The binder covers a mostly helical face of its target, a RelE/ParE family toxin of a type II toxin-antitoxin system from Flavobacteriaceae. This surface mixes hydrophobic and acidic side chains and takes in part of a strand.

Target sequence: MEINFTTSANISFEDEIEFILRKWNLDEVEKFMNLVDDFVNNLSKNPYLGKKSNKRAIRVFVISKQTTVIYKVFDDINRIDVLYFWNNKRNPKDLKKYII

Starting binder, an 80-residue minibinder: MPTTKEEIAEFIVNFLRGKGFGAAVEKADDGLYRLFIDLNNPEATSGLYPLTEEEFRSLLSPAIQGALRRLLRIAAELDQ

In silico complex, binder last:
Amino acid sequence: MEINFTTSANISFEDEIEFILRKWNLDEVEKFMNLVDDFVNNLSKNPYLGKKSNKRAIRVFVISKQTTVIYKVFDDINRIDVLYFWNNKRNPKDLKKYII
Amino acid sequence: MPTTKEEIAEFIVNFLRGKGFGAAVEKADDGLYRLFIDLNNPEATSGLYPLTEEEFRSLLSPAIQGALRRLLRIAAELDQ
């Protein structure tokens, strides 16, 4: 299944990279890059890895203690859109605007 | 101690060499950092060429693209 990063996913991912670099170091950045690569590869093989949300076709997957991925499955065109990389330390009430 | 622009450049080069690419990161006259690559030889130190945006998108996963793009931007900001 084809994987596409939306503009908001690209920006939020880059923000997570910068957050990790500032809080820790480049070794942790590399680990995170590999985690996301592994997730994208697994997602292309199994689009339903994440949990359902209240919004149709939108799923969430906790990729690390730090980060949750929000994505949408378009079965009819065999495509997955990665929508957002959520920082798990943020107020969970703010997550609702991405999944409701 | 904060990460330096030299450490970021070295990280990018080593990461790409681990993927099988020769690589260098250089500061351009406009203050931006650019990535130079050899597609076949991780040991290459000469004959590297600038990666086009299309090559960047086609050769690298979205996660790698995003990480490298932001890290290059941070290196440029540390130079300011």
């Amino acid at each position: 299944m084809e994987i596409n990063f939306t503009t908001s996913a690209n920006i939020s991912f880059e923000d997570e990279i910068e957050f990790i670099l500032r809080k820790w170091n480049l070794d942790e950045v590399e680990k995170f890059m590999n985690l996301v690569d592994d997730f994208v590869n697994n997602l292309s093989k199994n689009p339903y890895l994440g949990k359902k949300s209240n919004k149709r076709a939108i799923r969430v997957f906790v990729i690390s203690k730090q980060t949750t991925v929000i994505y949408k499955v378009f079965d009819d065109i065999n495509r997955i859109d990665v929508l957002y990389f959520w920082n798990n330390k943020r107020n969970p009430k703010d997550l609702k605007k991405y999944i409701i | 101690m904060p990460t330096t622009k030299e450490e970021i450049a070295e990280f990018i080069v080593n990461f790409l060499r681990g993927k099988g690419f020769g690589a260098a990161v250089e500061k351009a006259d406009d203050g931006l950092y650019r990535l130079f690559i050899d597609l076949n030889n991780p040991e290459a130190t000469s004959g590297l060429y600038p990666l086009t945006e299309e090559e960047f998108r086609s050769l690298l996963s979205p996660a790698i693209q995003g990480a490298l793009r932001r890290l290059l931007r941070i290196a440029a900001e540390l130079d300011q």

All structures and binding effects here come from computation, not measurement. Each design makes one swap in the parent, the best binder so far, and is compared with it.

## Design 1: L71A

Does L71A help, hurt or leave binding alone?

Prediction: It hurts badly, and the starting binder remains the parent.

In helix 3, the binder's L71 rests against target I17. With alanine, the binder cannot be placed reliably on the target. The shorter side chain probably leaves a hydrophobic gap, and may also loosen the binder's fold.

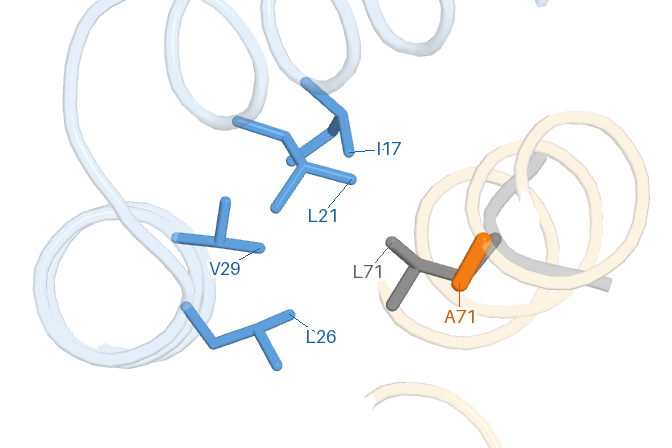
L71A beside target I17, L21, L26 and V29, with the old side chain gray, the new one orange and target residues blue. These views use one predicted model apiece and draw its polar contacts as dashes; some don't hold up in repeat predictions, and the text doesn't count them.

## Design 2: F15H

Is binding increased, decreased or unchanged by F15H?

Prediction: Increased. This design becomes the parent.

The binder's F15, in helix 1, lies against target E30 and M33; histidine keeps the packing with M33. Binder A63 and I64 lose contact with target F13 and D37, respectively. A smaller, polar ring may suit the acidic neighborhood, though the lost contacts do not explain a gain.

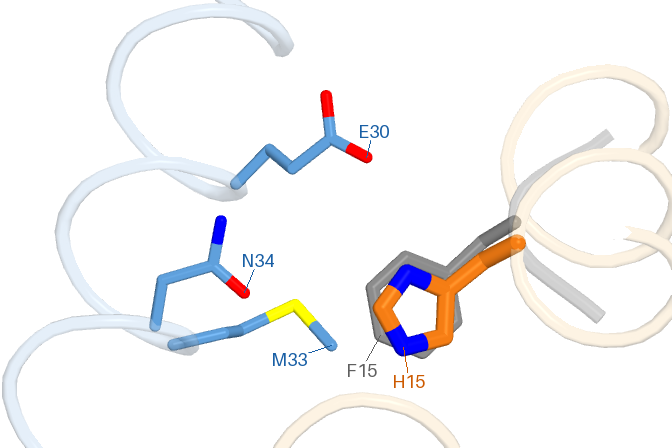
F15H with target E30, M33 and N34.

## Design 3: I64T

What does I64T do to target engagement?

Prediction: Probably stronger engagement, so T64 joins H15 in the parent.

Both side chains at this helix 3 position only graze target M33 and D37. Elsewhere, binder A63 regains target F13 and binder L71 meets target L26. The benefit may come from a subtle reseating of the helix.

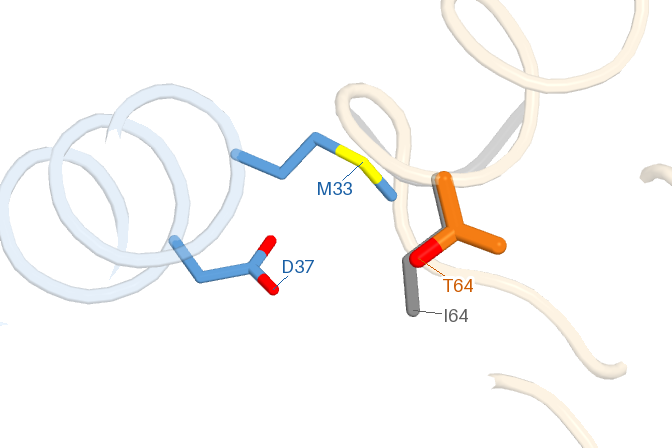
I64T with target M33 and D37.

## Design 4: A75M

Put plainly, does A75M help or harm binding?

Prediction: It helps, and M75 is carried forward.

Neither residue at this helix 3 position makes lasting contact with the target. Binder H15 loses a hydrogen bond to target E30, and binder I74 loses its packing with target L21. These changes do not account for the result; methionine might improve packing within the binder.

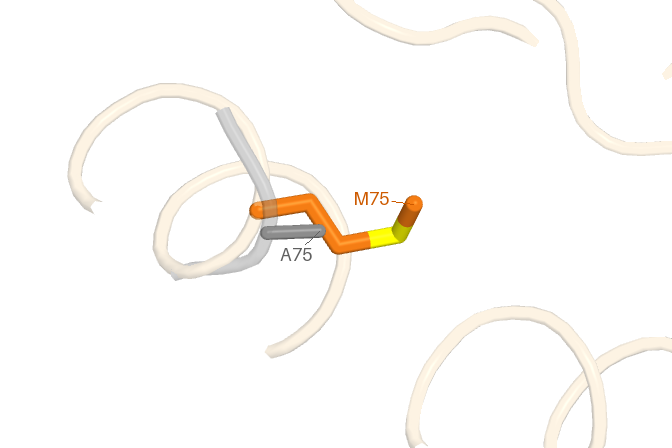
A75M, with no target residue near enough to draw.

## Design 5: R70G

How would you rate R70G: helpful, harmful or neutral?

Prediction: Harmful. The parent keeps R70.

From helix 3, the binder's R70 forms salt bridges with target E14, D15 and E18, lies along both glutamates and hydrogen-bonds to the E14 backbone. Glycine merely brushes E14. Binder R73 picks up bridges to target E14 and D15, and binder I8 reaches target L21, apparently without making up for the missing side chain.

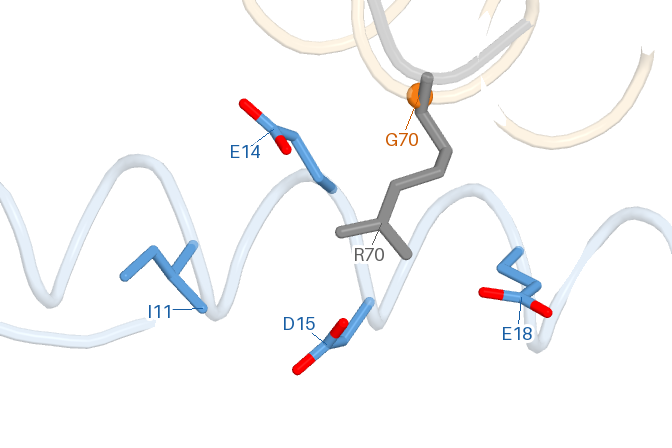
R70G with target I11, E14, D15 and E18.

## Design 6: R70N

Does R70N increase binding, decrease it or leave it unchanged?

Prediction: It decreases binding sharply, and is dropped.

Asparagine retains the backbone hydrogen bond and packing at target E14, but loses the salt bridges and the packing with target E18. Binder I74 also leaves E18, while binder H15 recovers its hydrogen bond to target E30. Asparagine seems too short to cover this patch, and unlike glycine it gets no new bridges from binder R73.

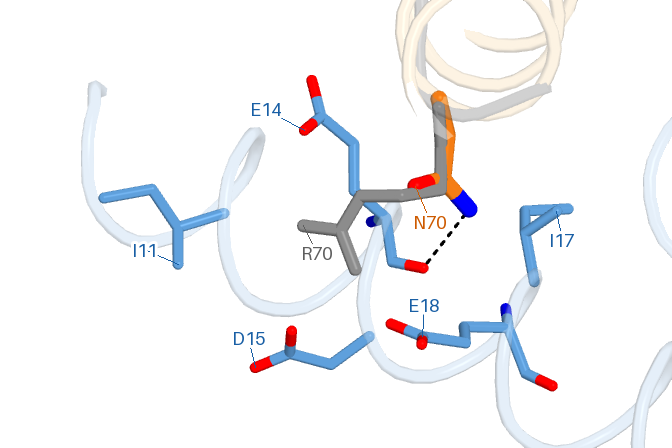
R70N with target I11, E14, D15, I17 and E18.

## Design 7: F11D

What follows from F11D for target engagement?

Prediction: Probably much weaker engagement. F11 stays.

The binder's F11, in helix 1, sets its ring against target L26, E30 and M33. With aspartate, no dependable bound arrangement emerges. The likely cost is twofold: hydrophobic cover disappears, and a negative charge arrives near target E30.

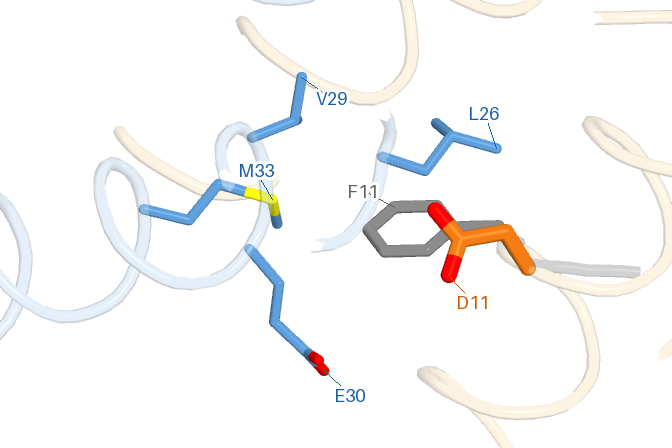
F11D laid onto the parent's pose, with target L26, V29, E30 and M33.

## Design 8: T64E

Is T64E a help or a harm to binding?

Prediction: Neither, really. The parent keeps T64.

Threonine skims target M33 and D37, whereas glutamate brings its negative charge near that of D37. Binder H15 loses target M33, but binder R70 and I74 gain packing with target I17 and L21, respectively. These gains may offset any repulsion.

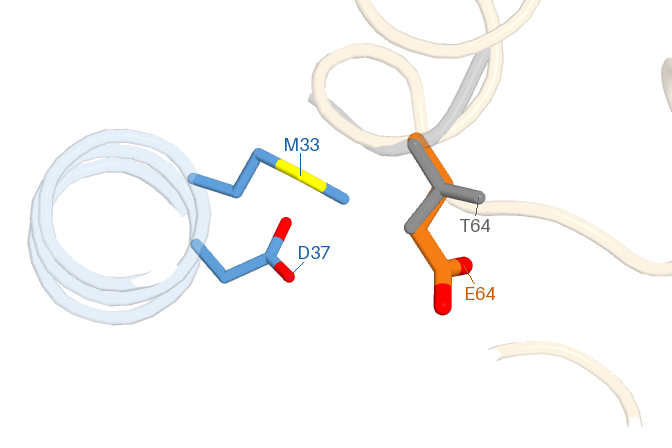
T64E with target M33 and D37.

## Design 9: A67G

Does A67G rate as helpful, harmful or neutral?

Prediction: Neutral, so A67 is retained.

The methyl group of binder A67, in helix 3, nestles against target I17 and M33. Glycine only lightly meets these and target F13. New contacts, from binder R70 to target I17 and binder R73 to target E14, may compensate.

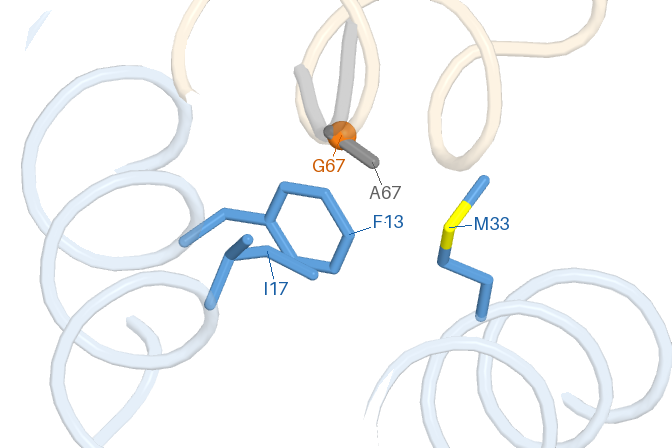
A67G with target F13, I17 and M33.

## Design 10: R70M

Would you class binding after R70M as increased, decreased or unchanged?

Prediction: Essentially unchanged. R70 stays.

Methionine gives up arginine's salt bridges and hydrogen bond but lies along target E14, I17 and E18, while binder R73 bridges to E14. Taken with glycine and asparagine, this suggests that a long side chain covering the patch matters more than a charge at position 70 itself.

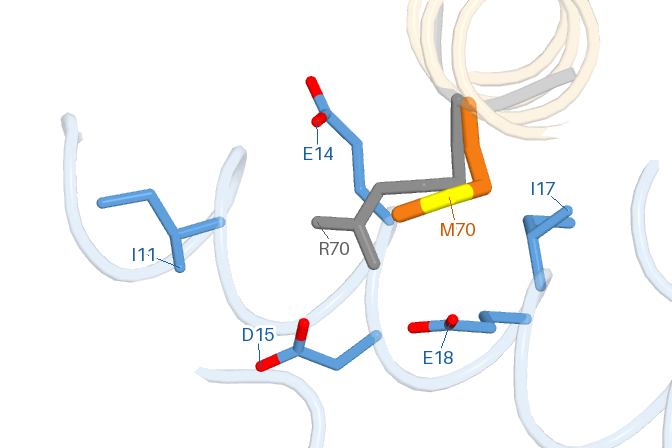
R70M with target I11, E14, D15, I17 and E18.

## Design 11: P62I

How does target engagement respond to P62I?

Prediction: Probably no change, and P62 is kept.

Near the start of helix 3, the binder's P62 leans on F5 in the target's strand. Isoleucine does the same, and binder T64 settles against target M33. Either nonpolar side chain appears to suit the aromatic ring.

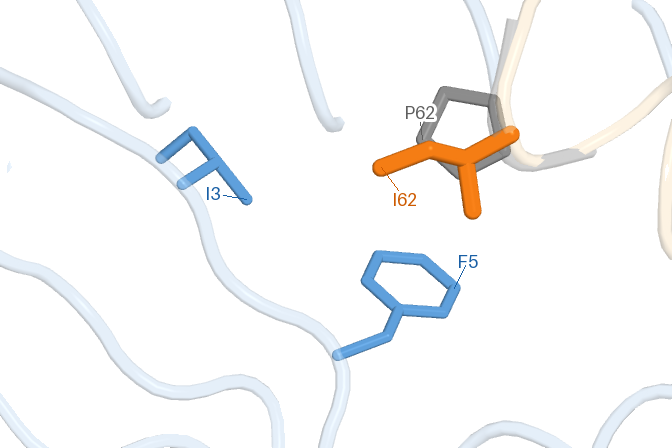
P62I with target I3 and F5.

## Design 12: S61H

In plain terms, does S61H help or harm?

Prediction: It harms binding. The parent keeps S61.

The binder's S61, in the loop before helix 3, hydrogen-bonds to target D37. Histidine loses that bond and makes only glancing contact. A small hydroxyl group probably meets the carboxylate at a distance and angle that the ring cannot match.

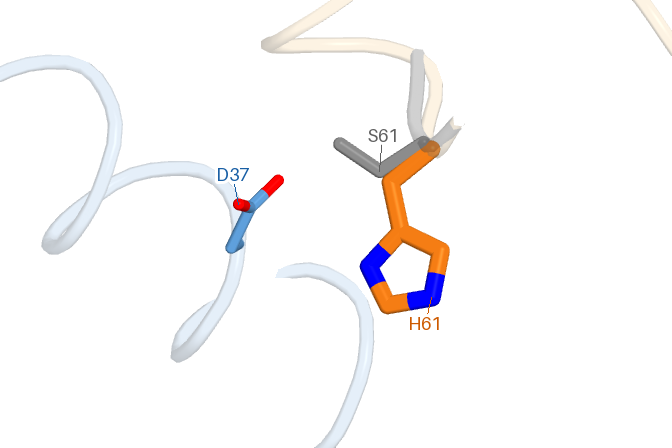
S61H with target D37.

## Design 13: E7K

Will E7K help, hurt or make no difference?

Prediction: It makes little difference and is not adopted.

In helix 1, binder position 7 just brushes target L26 with either charge. Binder T3 loses its packing with target L21 and L26 at no evident cost, which suggests that both binder positions are peripheral.

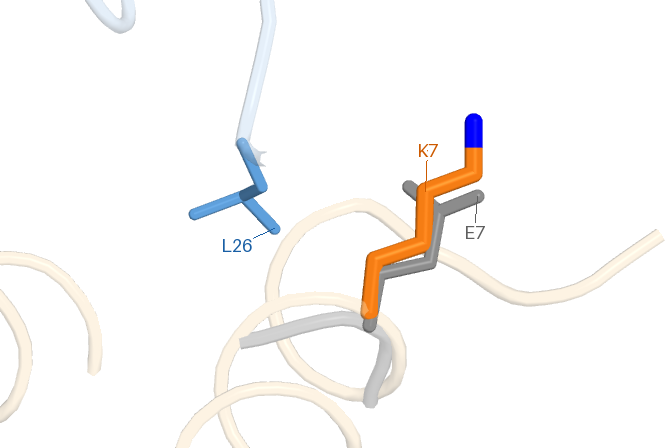
E7K with target L26.

## Design 14: I8Y

Does binding rise, fall or hold steady with I8Y?

Prediction: It falls, so I8 remains.

The binder's I8, in helix 1, hardly reaches target L21 and L26; tyrosine presses against both. Binder R73 gains a bridge to target E14, but binder T3, A63 and R70 lose packing with target L21, M33 and E18, respectively. The bulky ring may improve its own contacts by displacing others.

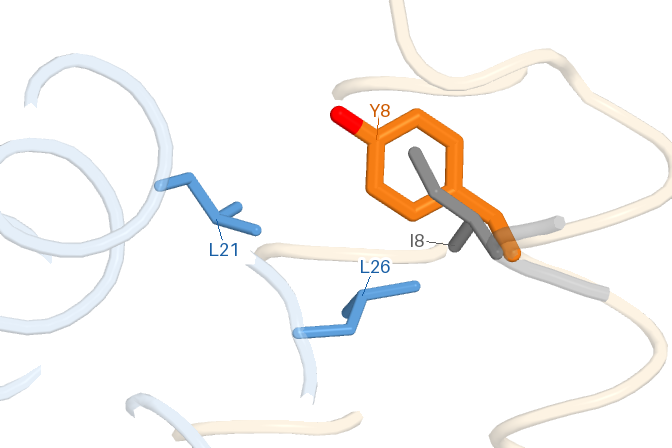
I8Y with target L21 and L26.

## Design 15: I74N

What is the consequence of I74N for engagement?

Prediction: Probably far weaker engagement. The swap is discarded.

The binder's I74, in helix 3, rests against target E18, with target L21 nearby. Asparagine leaves the binder's placement uncertain. Glutamate has a nonpolar stem, which isoleucine probably covers better than a polar amide can.

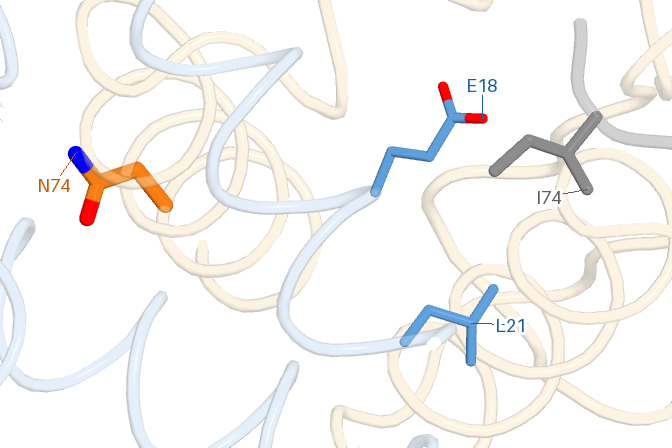
I74N laid onto the parent's pose, with target E18 and L21.

## Design 16: E77D

Simply put, does E77D help or harm binding?

Prediction: Neither, and the parent keeps E77.

The binder's E77, in helix 3, sits near the similarly charged target E18. The shorter aspartate withdraws from regular contact. With no gain to show for it, any repulsion was probably small.

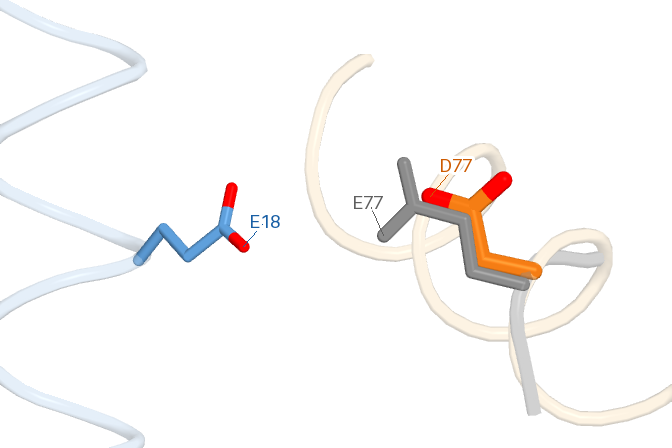
E77D with target E18.

## Design 17: E7Q

Is E7Q helpful, harmful or neutral?

Prediction: Neutral. E7 stays.

Like glutamate, glutamine at binder position 7 only skims target L26. Negative, positive and uncharged side chains all fare alike here, suggesting that charge matters little at this edge.

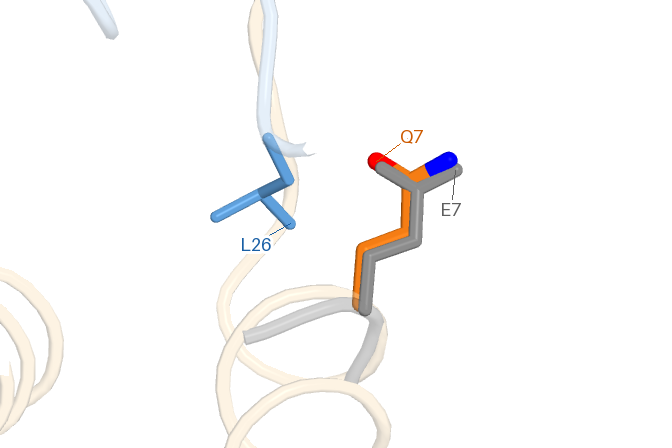
E7Q with target L26.

## What the predictions favor

The best design overall is design 4, carrying F15H, I64T and A75M. It is predicted to bind far better than the starting binder, with a confidently modelled interface.

Final binder: MPTTKEEIAEFIVNHLRGKGFGAAVEKADDGLYRLFIDLNNPEATSGLYPLTEEEFRSLLSPATQGALRRLLRIMAELDQ

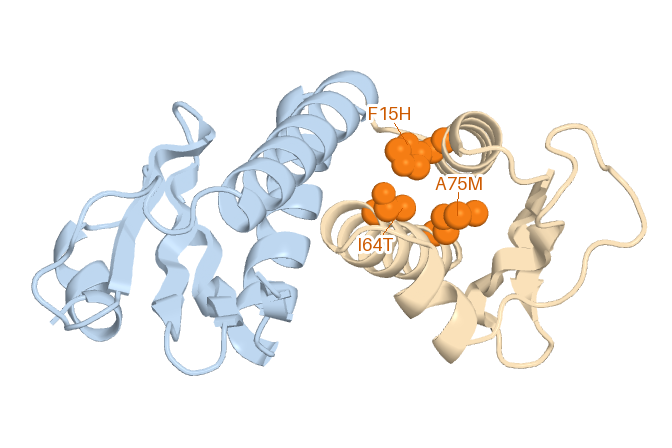
The whole final complex, with the target pale blue, the binder pale orange and side chains that differ from the start as orange spheres.

The predictions favor hydrophobic side chains at the main contacts: binder F11 against target L26, E30 and M33, binder L71 near target I17, and binder I74 against target E18. Binder position 70 needs a long side chain, arginine or methionine, across target E14 and E18, and position 61 favors serine for its hydrogen bond to target D37. Histidine at binder position 15, threonine at 64 and methionine at 75 each improve on the original residue, for less certain reasons. Binder positions 7, 62, 67 and 77 tolerate the swaps tried.

In the binder, the predictions argue against shrinking L71, making F11 or I74 polar, putting a short residue at 70, or adding a ring at 8 or 61.